# Minibinder design against a periplasmic heavy metal sensor

The target is a periplasmic heavy metal sensor from an Ignavibacteria bacterium.

Target sequence: MKALLSFVVFLFAVNQINAQPWEMRENQRKKLEEFKKIKLIEVLDLSEEESTRFFALYNEHQKKVQNIQRERDKVIDQLERLTKDESSFQPKKFEELEARLNSLEQELFRNRLEFHSSIKNVLPPYKVAKYYVFEREFMREVNKLLMMRRGRPAPEE

Starting binder: MTPEERAKFIQYAADFAGTVSGLSDEEKSAVARALHERMKRSGTKDPDEVLDIALDVFLEVARARLRR

In silico complex, binder last:
């Protein structure tokens, strides 16, 4: 229960395909990312110039997200080790790790806002709005697909 | 993965491709048939291999539509 809840919160907070590295193999993630980029071109009706400028910003943004997620994963690994035995639990170390998690959340939020601000310089407002709709729809459908792979019923929402 | 679970996954994977690609019902059915055929030929029951096959089909459809 606790691990499953933490997983869902982590995925929601990041809201990106690259935010789920532990659920997919590296080759699977690369295929899904290529698929996502092709769909972005089609759904946003990106011109050649728009594609070049948008994906330069998108790739930089995704790289930062991946780096932050990797750091978050390291902190979670440390928490897993710290919680193996209550008698050896170190409250001061936990406080340090919790502070690190909070800082990483702030970095993710700032990076997202910076990315959203930057794409307004290369896409008209209509396509920026369509990008927001696409991101939510794509993430939701990917989560459903991953759940169906495990033999679980898809969430209704 | 049971045969029932695999069948539900194939149906959902075809719907997934259709939702994000704007495919007609006929195109979705063709994707579902392609997934079924490949999974039957593979004989796999491993959920990770099932996902690999689905992603390959998604990419093939997306690349073909992009070339049009």
């Amino acid at each position: 229960m606790k691990a499953l809840l933490s997983f869902v919160v982590f995925l929601f907070a990041v809201n990106q395909i690259n935010a789920q590295p532990w659920e997919m193999r590296e080759n699977q993630r690369k295929k899904l990312e290529e698929f996502k980029k092709i769909k972005l071109i089609e759904v946003l009706d990106l011109s050649e110039e728009e594609s070049t400028r948008f994906f330069a910003l998108y790739n930089e943004h995704q790289k930062k997200v991946q780096n932050i997620q990797r750091e978050r994963d390291k902190v979670i690994d440390q928490l897993e080790r710290l919680t193996k035995d209550e008698s050896s639990f170190q409250p001061k170390k936990f406080e340090e790790l919790e502070a690190r998690l909070n800082s990483l959340e702030q970095e993710l939020f700032r990076n997202r806002l910076e990315f959203h601000s930057s794409i307004k310089n290369v896409l008209p407002p209509y396509k920026v709005a369509k990008y927001y709709v696409f991101e939510r729809e794509f993430m939701r459908e990917v989560n459903k697909l991953l759940m169906m792979r495990r033999g679980r019923p898809a969430p209704e929402e | 993965m049971t045969p029932e679970e695999r069948a539900k996954f194939i149906q959902y994977a075809a719907d997934f491709a259709g939702t994000v690609s704007g495919l007609s019902d006929e195109e979705k059915s063709a994707v579902a048939r392609a997934l079924h055929e490949r999974m039957k030929r593979s004989g796999t029951k491993d959920p990770d291999e099932v996902l690999d096959i689905a992603l390959d089909v998604f990419l093939e459809v997306a690349r073909a539509r992009l070339r049009r």

All structures and binding effects here are model predictions, and experiments might show otherwise.

## The binder's first helix

Compared with the starting design, the binder carrying leucine in place of Met1 and Phe9, methionine in place of Lys8 and proline in place of Val20 shows a predicted loss of affinity. Leu1 leaves the target's Arg149, and Leu9 only grazes Leu145 and Met148, where phenylalanine packed. Pro20 trades target Phe35 and Lys39 for Val43 and Phe134, and may also strain the helix.

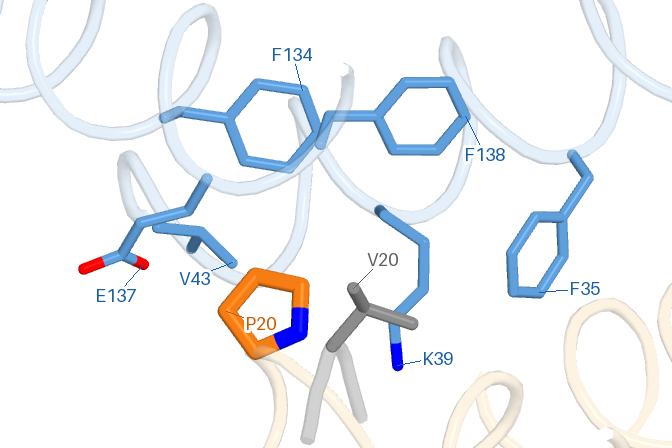
Proline in place of Val20 near target Phe35, Lys39 and Phe134, with the old side chain gray, the new one orange and target residues blue. Only one of the repeated predictions is pictured each time, with dashes for its possible hydrogen bonds; the description keeps to bonds found in a majority of the models.

Arginine in place of Lys8, tyrosine in place of Phe16, proline in place of Ser21 and glycine in place of Leu51: a much worse binder, by prediction. Tyr16 exchanges target Val142 for Leu145, and Pro21 cannot make serine's hydrogen bond to Lys39. In helix 3, Gly51 has no side chain to pack against target Gln28 and Arg149.

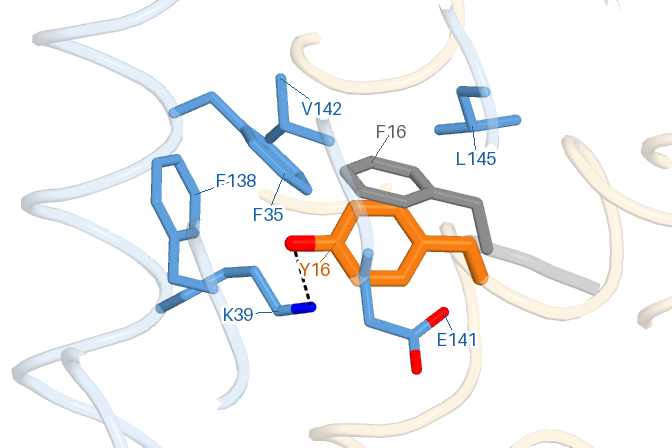
Tyrosine in place of Phe16, with target Phe35, Glu141, Val142 and Leu145.

The variant with alanine in place of Gly18 and isoleucine in place of Val20 gives a predicted affinity gain and becomes the current lead. Valine packed on target Phe35 and made a backbone hydrogen bond with Lys39; the larger isoleucine packs on both and reaches Glu137, Phe138 and Glu141. Ala18 makes no lasting contact but may steady the helix, so either substitution could contribute.

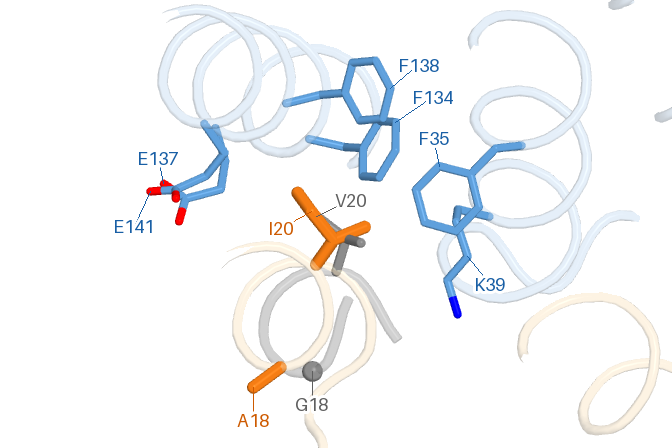
Isoleucine in place of Val20 and alanine in place of Gly18, with target Phe35, Lys39 and Phe138.

Carrying tyrosine in place of Phe9, aspartate in place of Thr19, leucine in place of Ile20 and threonine in place of Ser21, the binder is predicted to bind far worse than the current lead. Tyr9 keeps its partners, but positions 19 and 20 both lose target Glu137 and Glu141, which may repel the aspartate. Thr21 rests against target Lys39 without serine's hydrogen bond.

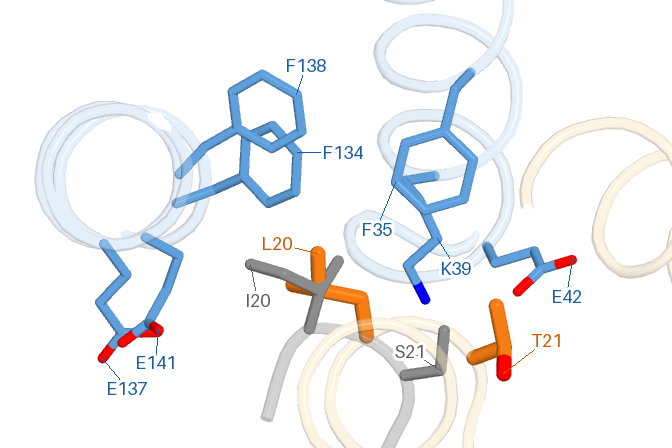
Leucine in place of Ile20 and threonine in place of Ser21, with target Lys39, Glu137 and Glu141.

## The binder's third helix

Against the current lead, the binder with glycine in place of Pro47, lysine in place of Asp48 and Leu51, and methionine in place of Leu59 shows a large predicted loss of affinity. Asp48's salt bridges to target Arg25 and Arg149 disappear, as does Pro47's packing. Lys51 puts a positive charge beside Arg149, where leucine packed on it and on Leu145 and Leu146. This basic patch probably repels the lysines.

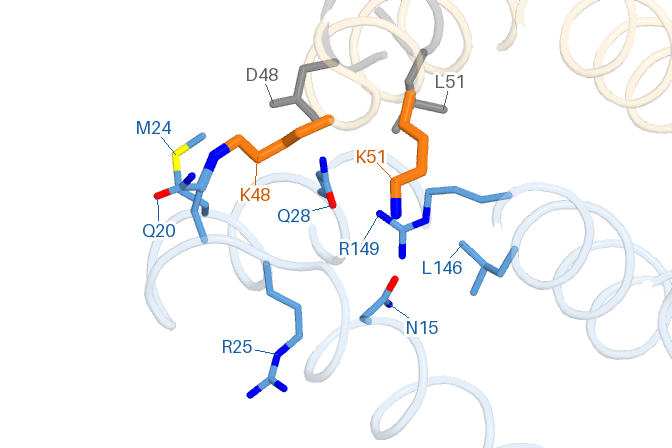
Lysine in place of Leu51 and Asp48, with target Arg25, Gln28 and Arg149.

Valine in place of Phe16, glutamate in place of Asp48, aspartate in place of Glu49 and phenylalanine in place of Leu66: no predicted change in binding, and the lead stands. Glu48 retains the salt bridge to target Arg149, and Phe66 adds contacts with Ile41 and Glu42. Val16 keeps only target Glu141, so either the ring is dispensable or the other substitutions compensate.

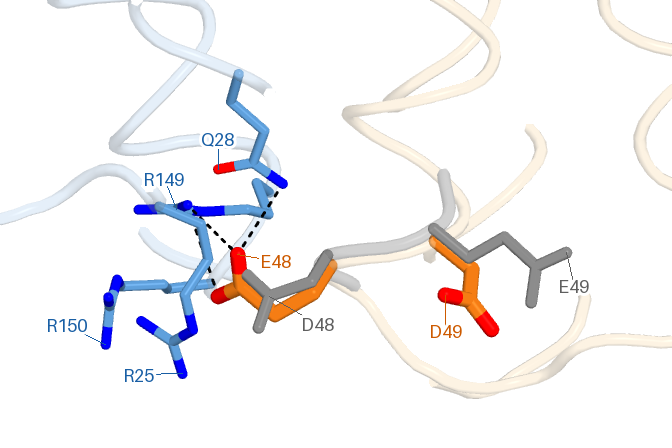
Glutamate in place of Asp48 and aspartate in place of Glu49, with target Arg25, Gln28 and Arg149.

## Around the target's Phe35

The variant with glycine in place of Ala18, valine in place of Ile20, and aspartate in place of His36 and Val50 gives a steep predicted drop in affinity. Val20 no longer reaches target Glu137 and Glu141. Neither aspartate, in helices 2 and 3, contacts the target; they may destabilize the binder's fold, so the two reversions cannot be judged alone.

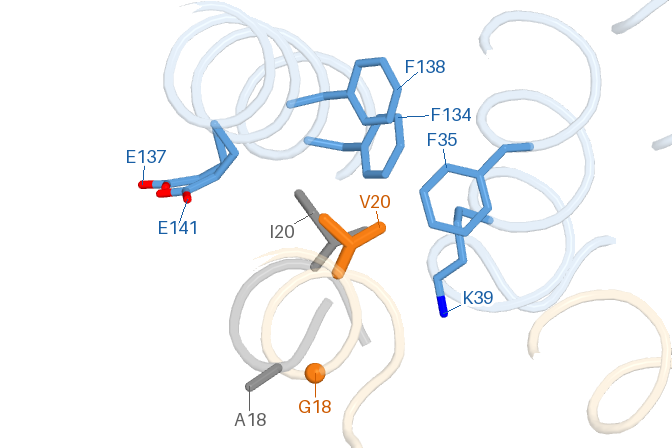
Valine in place of Ile20 and glycine in place of Ala18, with target Phe35, Glu137 and Glu141.

With glutamate in place of Phe16 and isoleucine in place of Thr19, the binder is expected to bind far worse than the lead. Glu16 abandons the target's hydrophobic Phe35, Val142 and Leu145 and sits close to Glu141, a likely repulsion. Ile19 only brushes the target glutamates that threonine packed against.

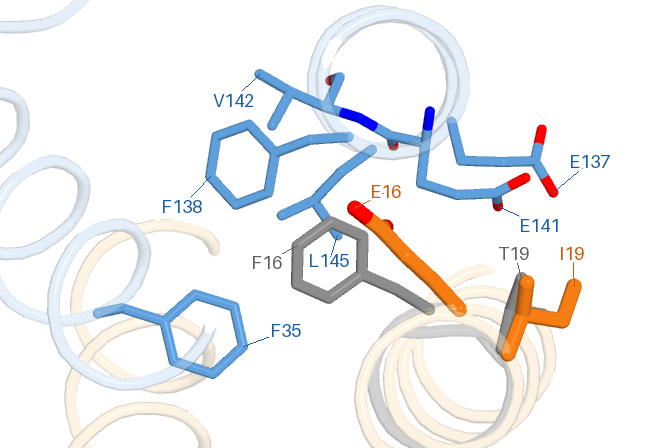
Glutamate in place of Phe16 and isoleucine in place of Thr19, with target Phe35, Glu141 and Leu145.

Relative to the lead, the binder carrying glutamate in place of both Ser21 and Leu59 shows a large computed loss of affinity. Glu21 forms a salt bridge with target Lys39 but also approaches the like-charged Glu42. Leu59 packed on target Lys31, Glu34 and Phe35, whereas glutamate makes only glancing contact, plausibly because this site is partly acidic and partly nonpolar.

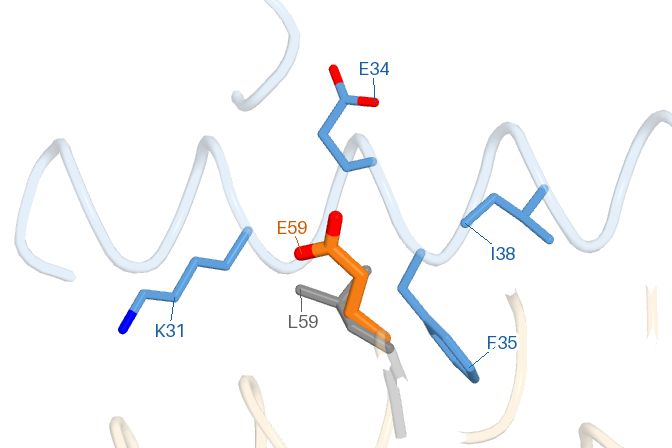
Glutamate in place of Leu59, with target Lys31, Glu34, Phe35 and Ile38.

## Near the target's Gln28 and Leu145

Glutamate in place of Met1 and aspartate in place of Leu55: a far worse predicted binder. Met1 lay against target Arg149, and Leu55 against Gln28, Lys31 and Leu32. The variant cannot be placed reliably on the target, so its contacts are unknown, though burying a charge at position 55 would plausibly be costly.

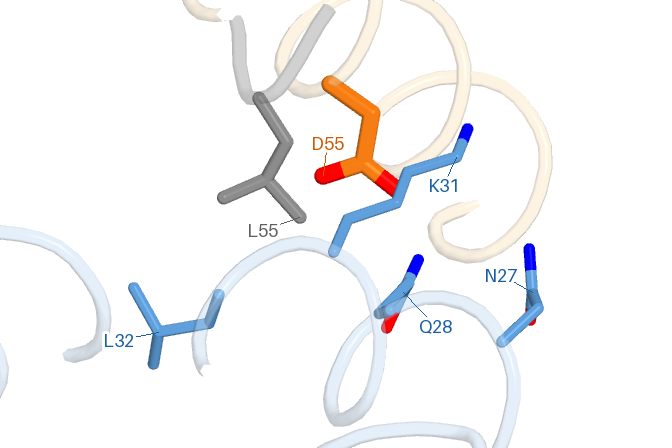
Aspartate in place of Leu55, overlaid on the earlier design's pose, with target Gln28, Lys31 and Leu32.

The variant with arginine in place of Glu5, tyrosine in place of Phe9, leucine in place of Phe16 and serine in place of Asp52 gives a large predicted affinity loss. Leu16 loses target Phe35 and Val142, although valine lost these too in a variant that held level. Ser52 keeps the hydrogen bond to target Gln28 but forfeits the Lys31 salt bridge, and Arg5 scarcely meets the loop at Gly151 where glutamate packed.

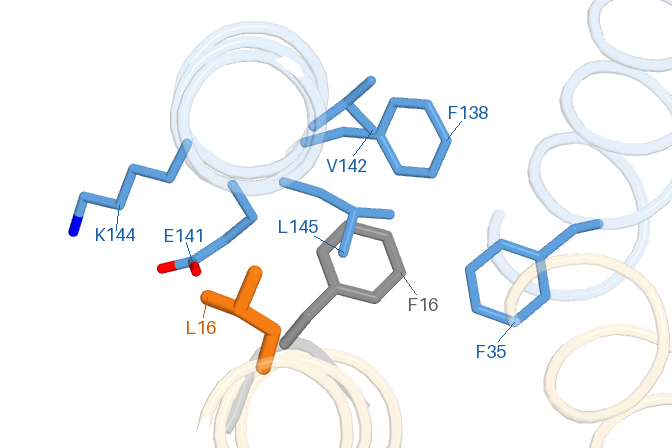
Leucine in place of Phe16, with target Phe35, Glu141, Val142 and Leu145.

Carrying leucine in place of Ile20 and alanine in place of Leu51, the binder is predicted to bind much worse than the lead. Leu20 again misses target Glu137 and Glu141. Ala51 keeps Arg149 but is too short for Gln28, Leu145 and Leu146, and the binder's nearby Asp48 loses its salt bridge to Arg25.

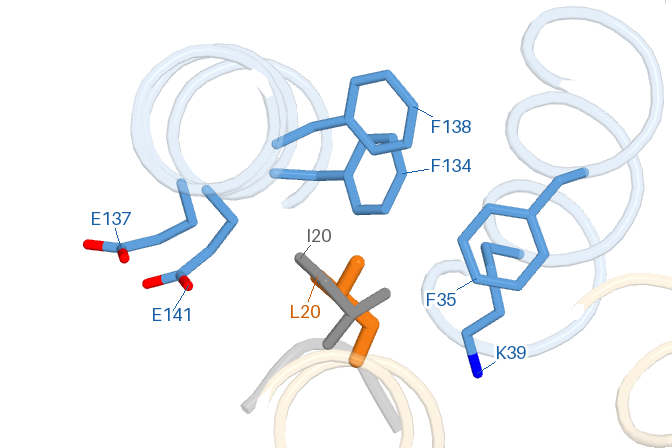
Leucine in place of Ile20, with target Phe35, Phe138 and Glu141.

## Across both binding helices

In comparison with the lead, the binder carrying glutamate in place of Lys8 and Tyr12, tyrosine in place of Ala17 and glutamine in place of Arg68 shows a predicted gain in affinity, and all four substitutions carry forward. Tyr17 reaches target Phe35, which alanine did not, and the binder's Phe16 gains Phe138. Where Tyr12 packed only on target Met148, Glu12 also covers Lys144 and Leu145, despite the like charge of Glu141 nearby. Positions 8 and 68 make little or no contact. Broader packing may explain the gain, but no substitution is isolated.

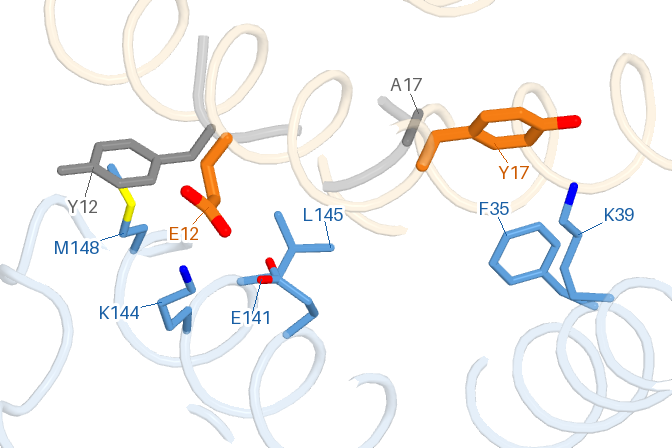
Glutamate in place of Tyr12 and tyrosine in place of Ala17, with target Phe35, Lys144, Leu145 and Met148.

Lysine in place of Phe16, phenylalanine in place of Ser21, tryptophan in place of Leu55 and tyrosine in place of Leu66: a much worse binder in the prediction. No dependable binding arrangement emerges. Lysine would bring charge among the target's Phe35, Phe138 and Val142, and tryptophan may be too bulky for the site beside Leu32.

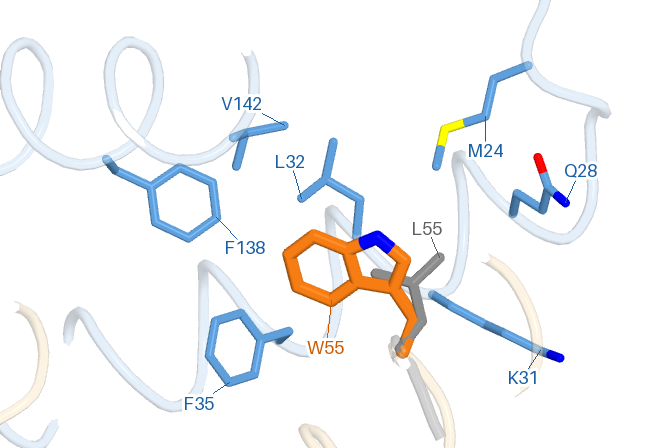
Tryptophan in place of Leu55, with target Gln28, Lys31, Leu32 and Phe35.

The variant with glutamine in place of Phe9, tyrosine in place of Phe58, lysine in place of Leu59 and glutamate in place of Ala62 gives a sharp predicted fall in affinity. Gln9 gives up packing on target Leu145, Met148 and Arg149, and Lys59 loses all steady contact. Tyr58 stays on target Phe35, while Glu62 pairs with Lys39 but approaches Glu42. The new salt bridge apparently cannot offset the lost packing.

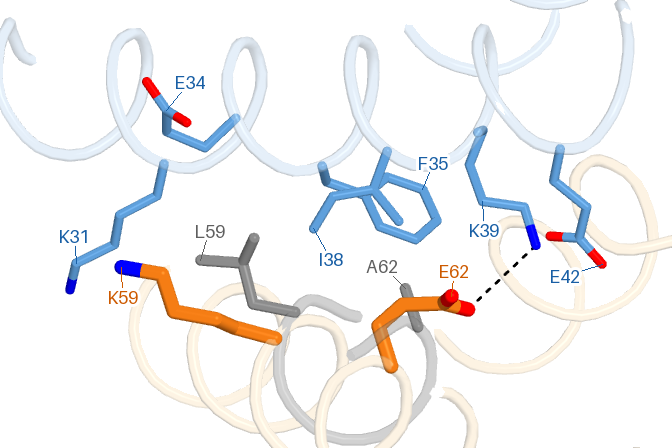
Glutamate in place of Ala62 and lysine in place of Leu59, with target Phe35, Lys39 and Glu42.

With isoleucine in place of Thr19 and threonine in place of Ser21, the binder is expected to bind worse than the lead. Ile19 packs on target Glu141, which threonine only grazes in this lead. Thr21 again lacks the hydrogen bond to target Lys39, a plausible cause of the decline.

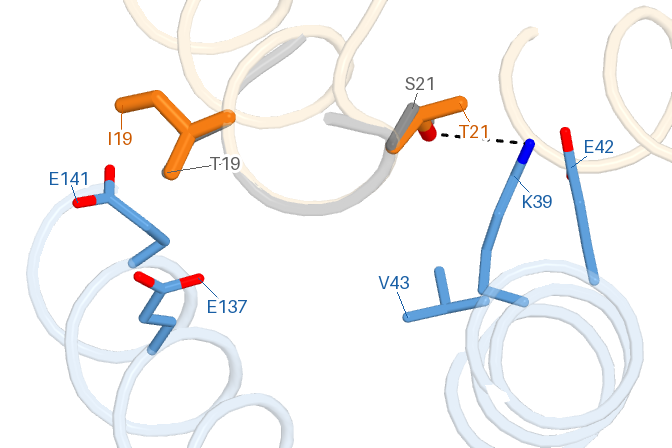
Isoleucine in place of Thr19 and threonine in place of Ser21, with target Lys39, Glu42 and Glu141.

Against the lead, the binder carrying tryptophan in place of Met1 and Phe16, asparagine in place of Asp48 and lysine in place of Arg63 shows a large predicted loss of affinity. Trp16 hydrogen-bonds to the backbone of target Glu141 but leaves Phe138 and Val142. Lys63 preserves the salt bridge to target Glu34. Trp1, Phe9 and the neutral Asn48 all lose target Arg149, suggesting that this end of the interface loosens.

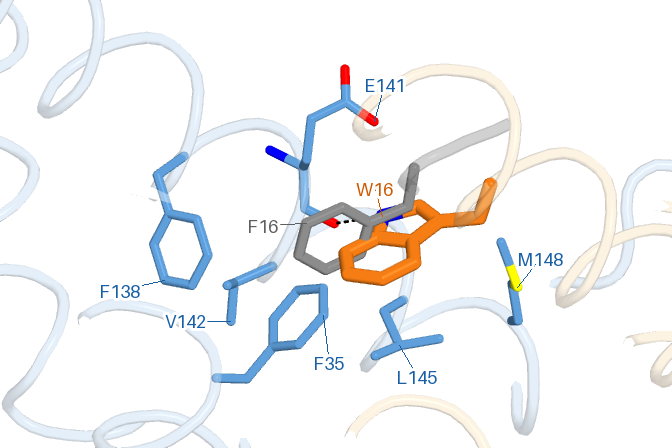
Tryptophan in place of Phe16, with target Phe35, Phe138, Glu141 and Val142.

## The interface as a whole

The best design combines Glu8, Glu12, Tyr17, Ala18, Ile20 and Gln68. It is predicted to bind better than the starting design, through a confidently modelled interface.

Final binder: MTPEERAEFIQEAADFYATISGLSDEEKSAVARALHERMKRSGTKDPDEVLDIALDVFLEVARARLRQ

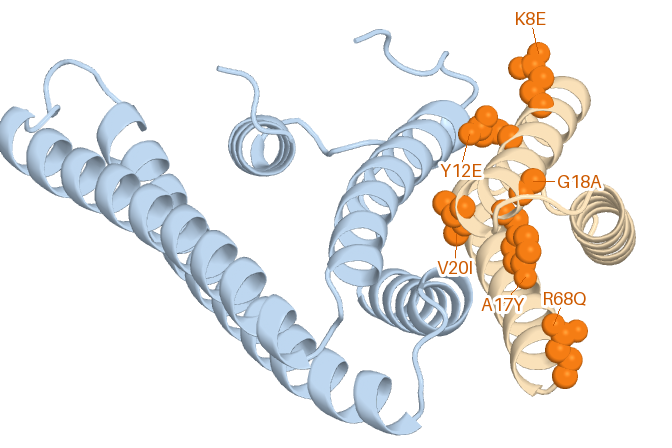
The final complex, with the target pale blue, the binder pale orange and side chains that differ from the start as orange spheres.

Every variant combines substitutions, so preferences at single positions are inferences. The predictions favor nonpolar coverage of the target's Phe35, Phe138 and Leu145, supplied by the binder's Phe9, Phe16, Tyr17 and Ile20, with leucines at 51, 55 and 59 along helix 3. Position 16 may also tolerate valine.

Around this core, they favor acidic residues at binder positions 48 and 52, facing target Arg149, Arg25 and Lys31, and serine at 21 to hydrogen-bond with Lys39. They disfavor charge at binder positions 16, 55 and 59, shortening Leu51, proline at 20 or 21, and lysine facing the target's Arg149.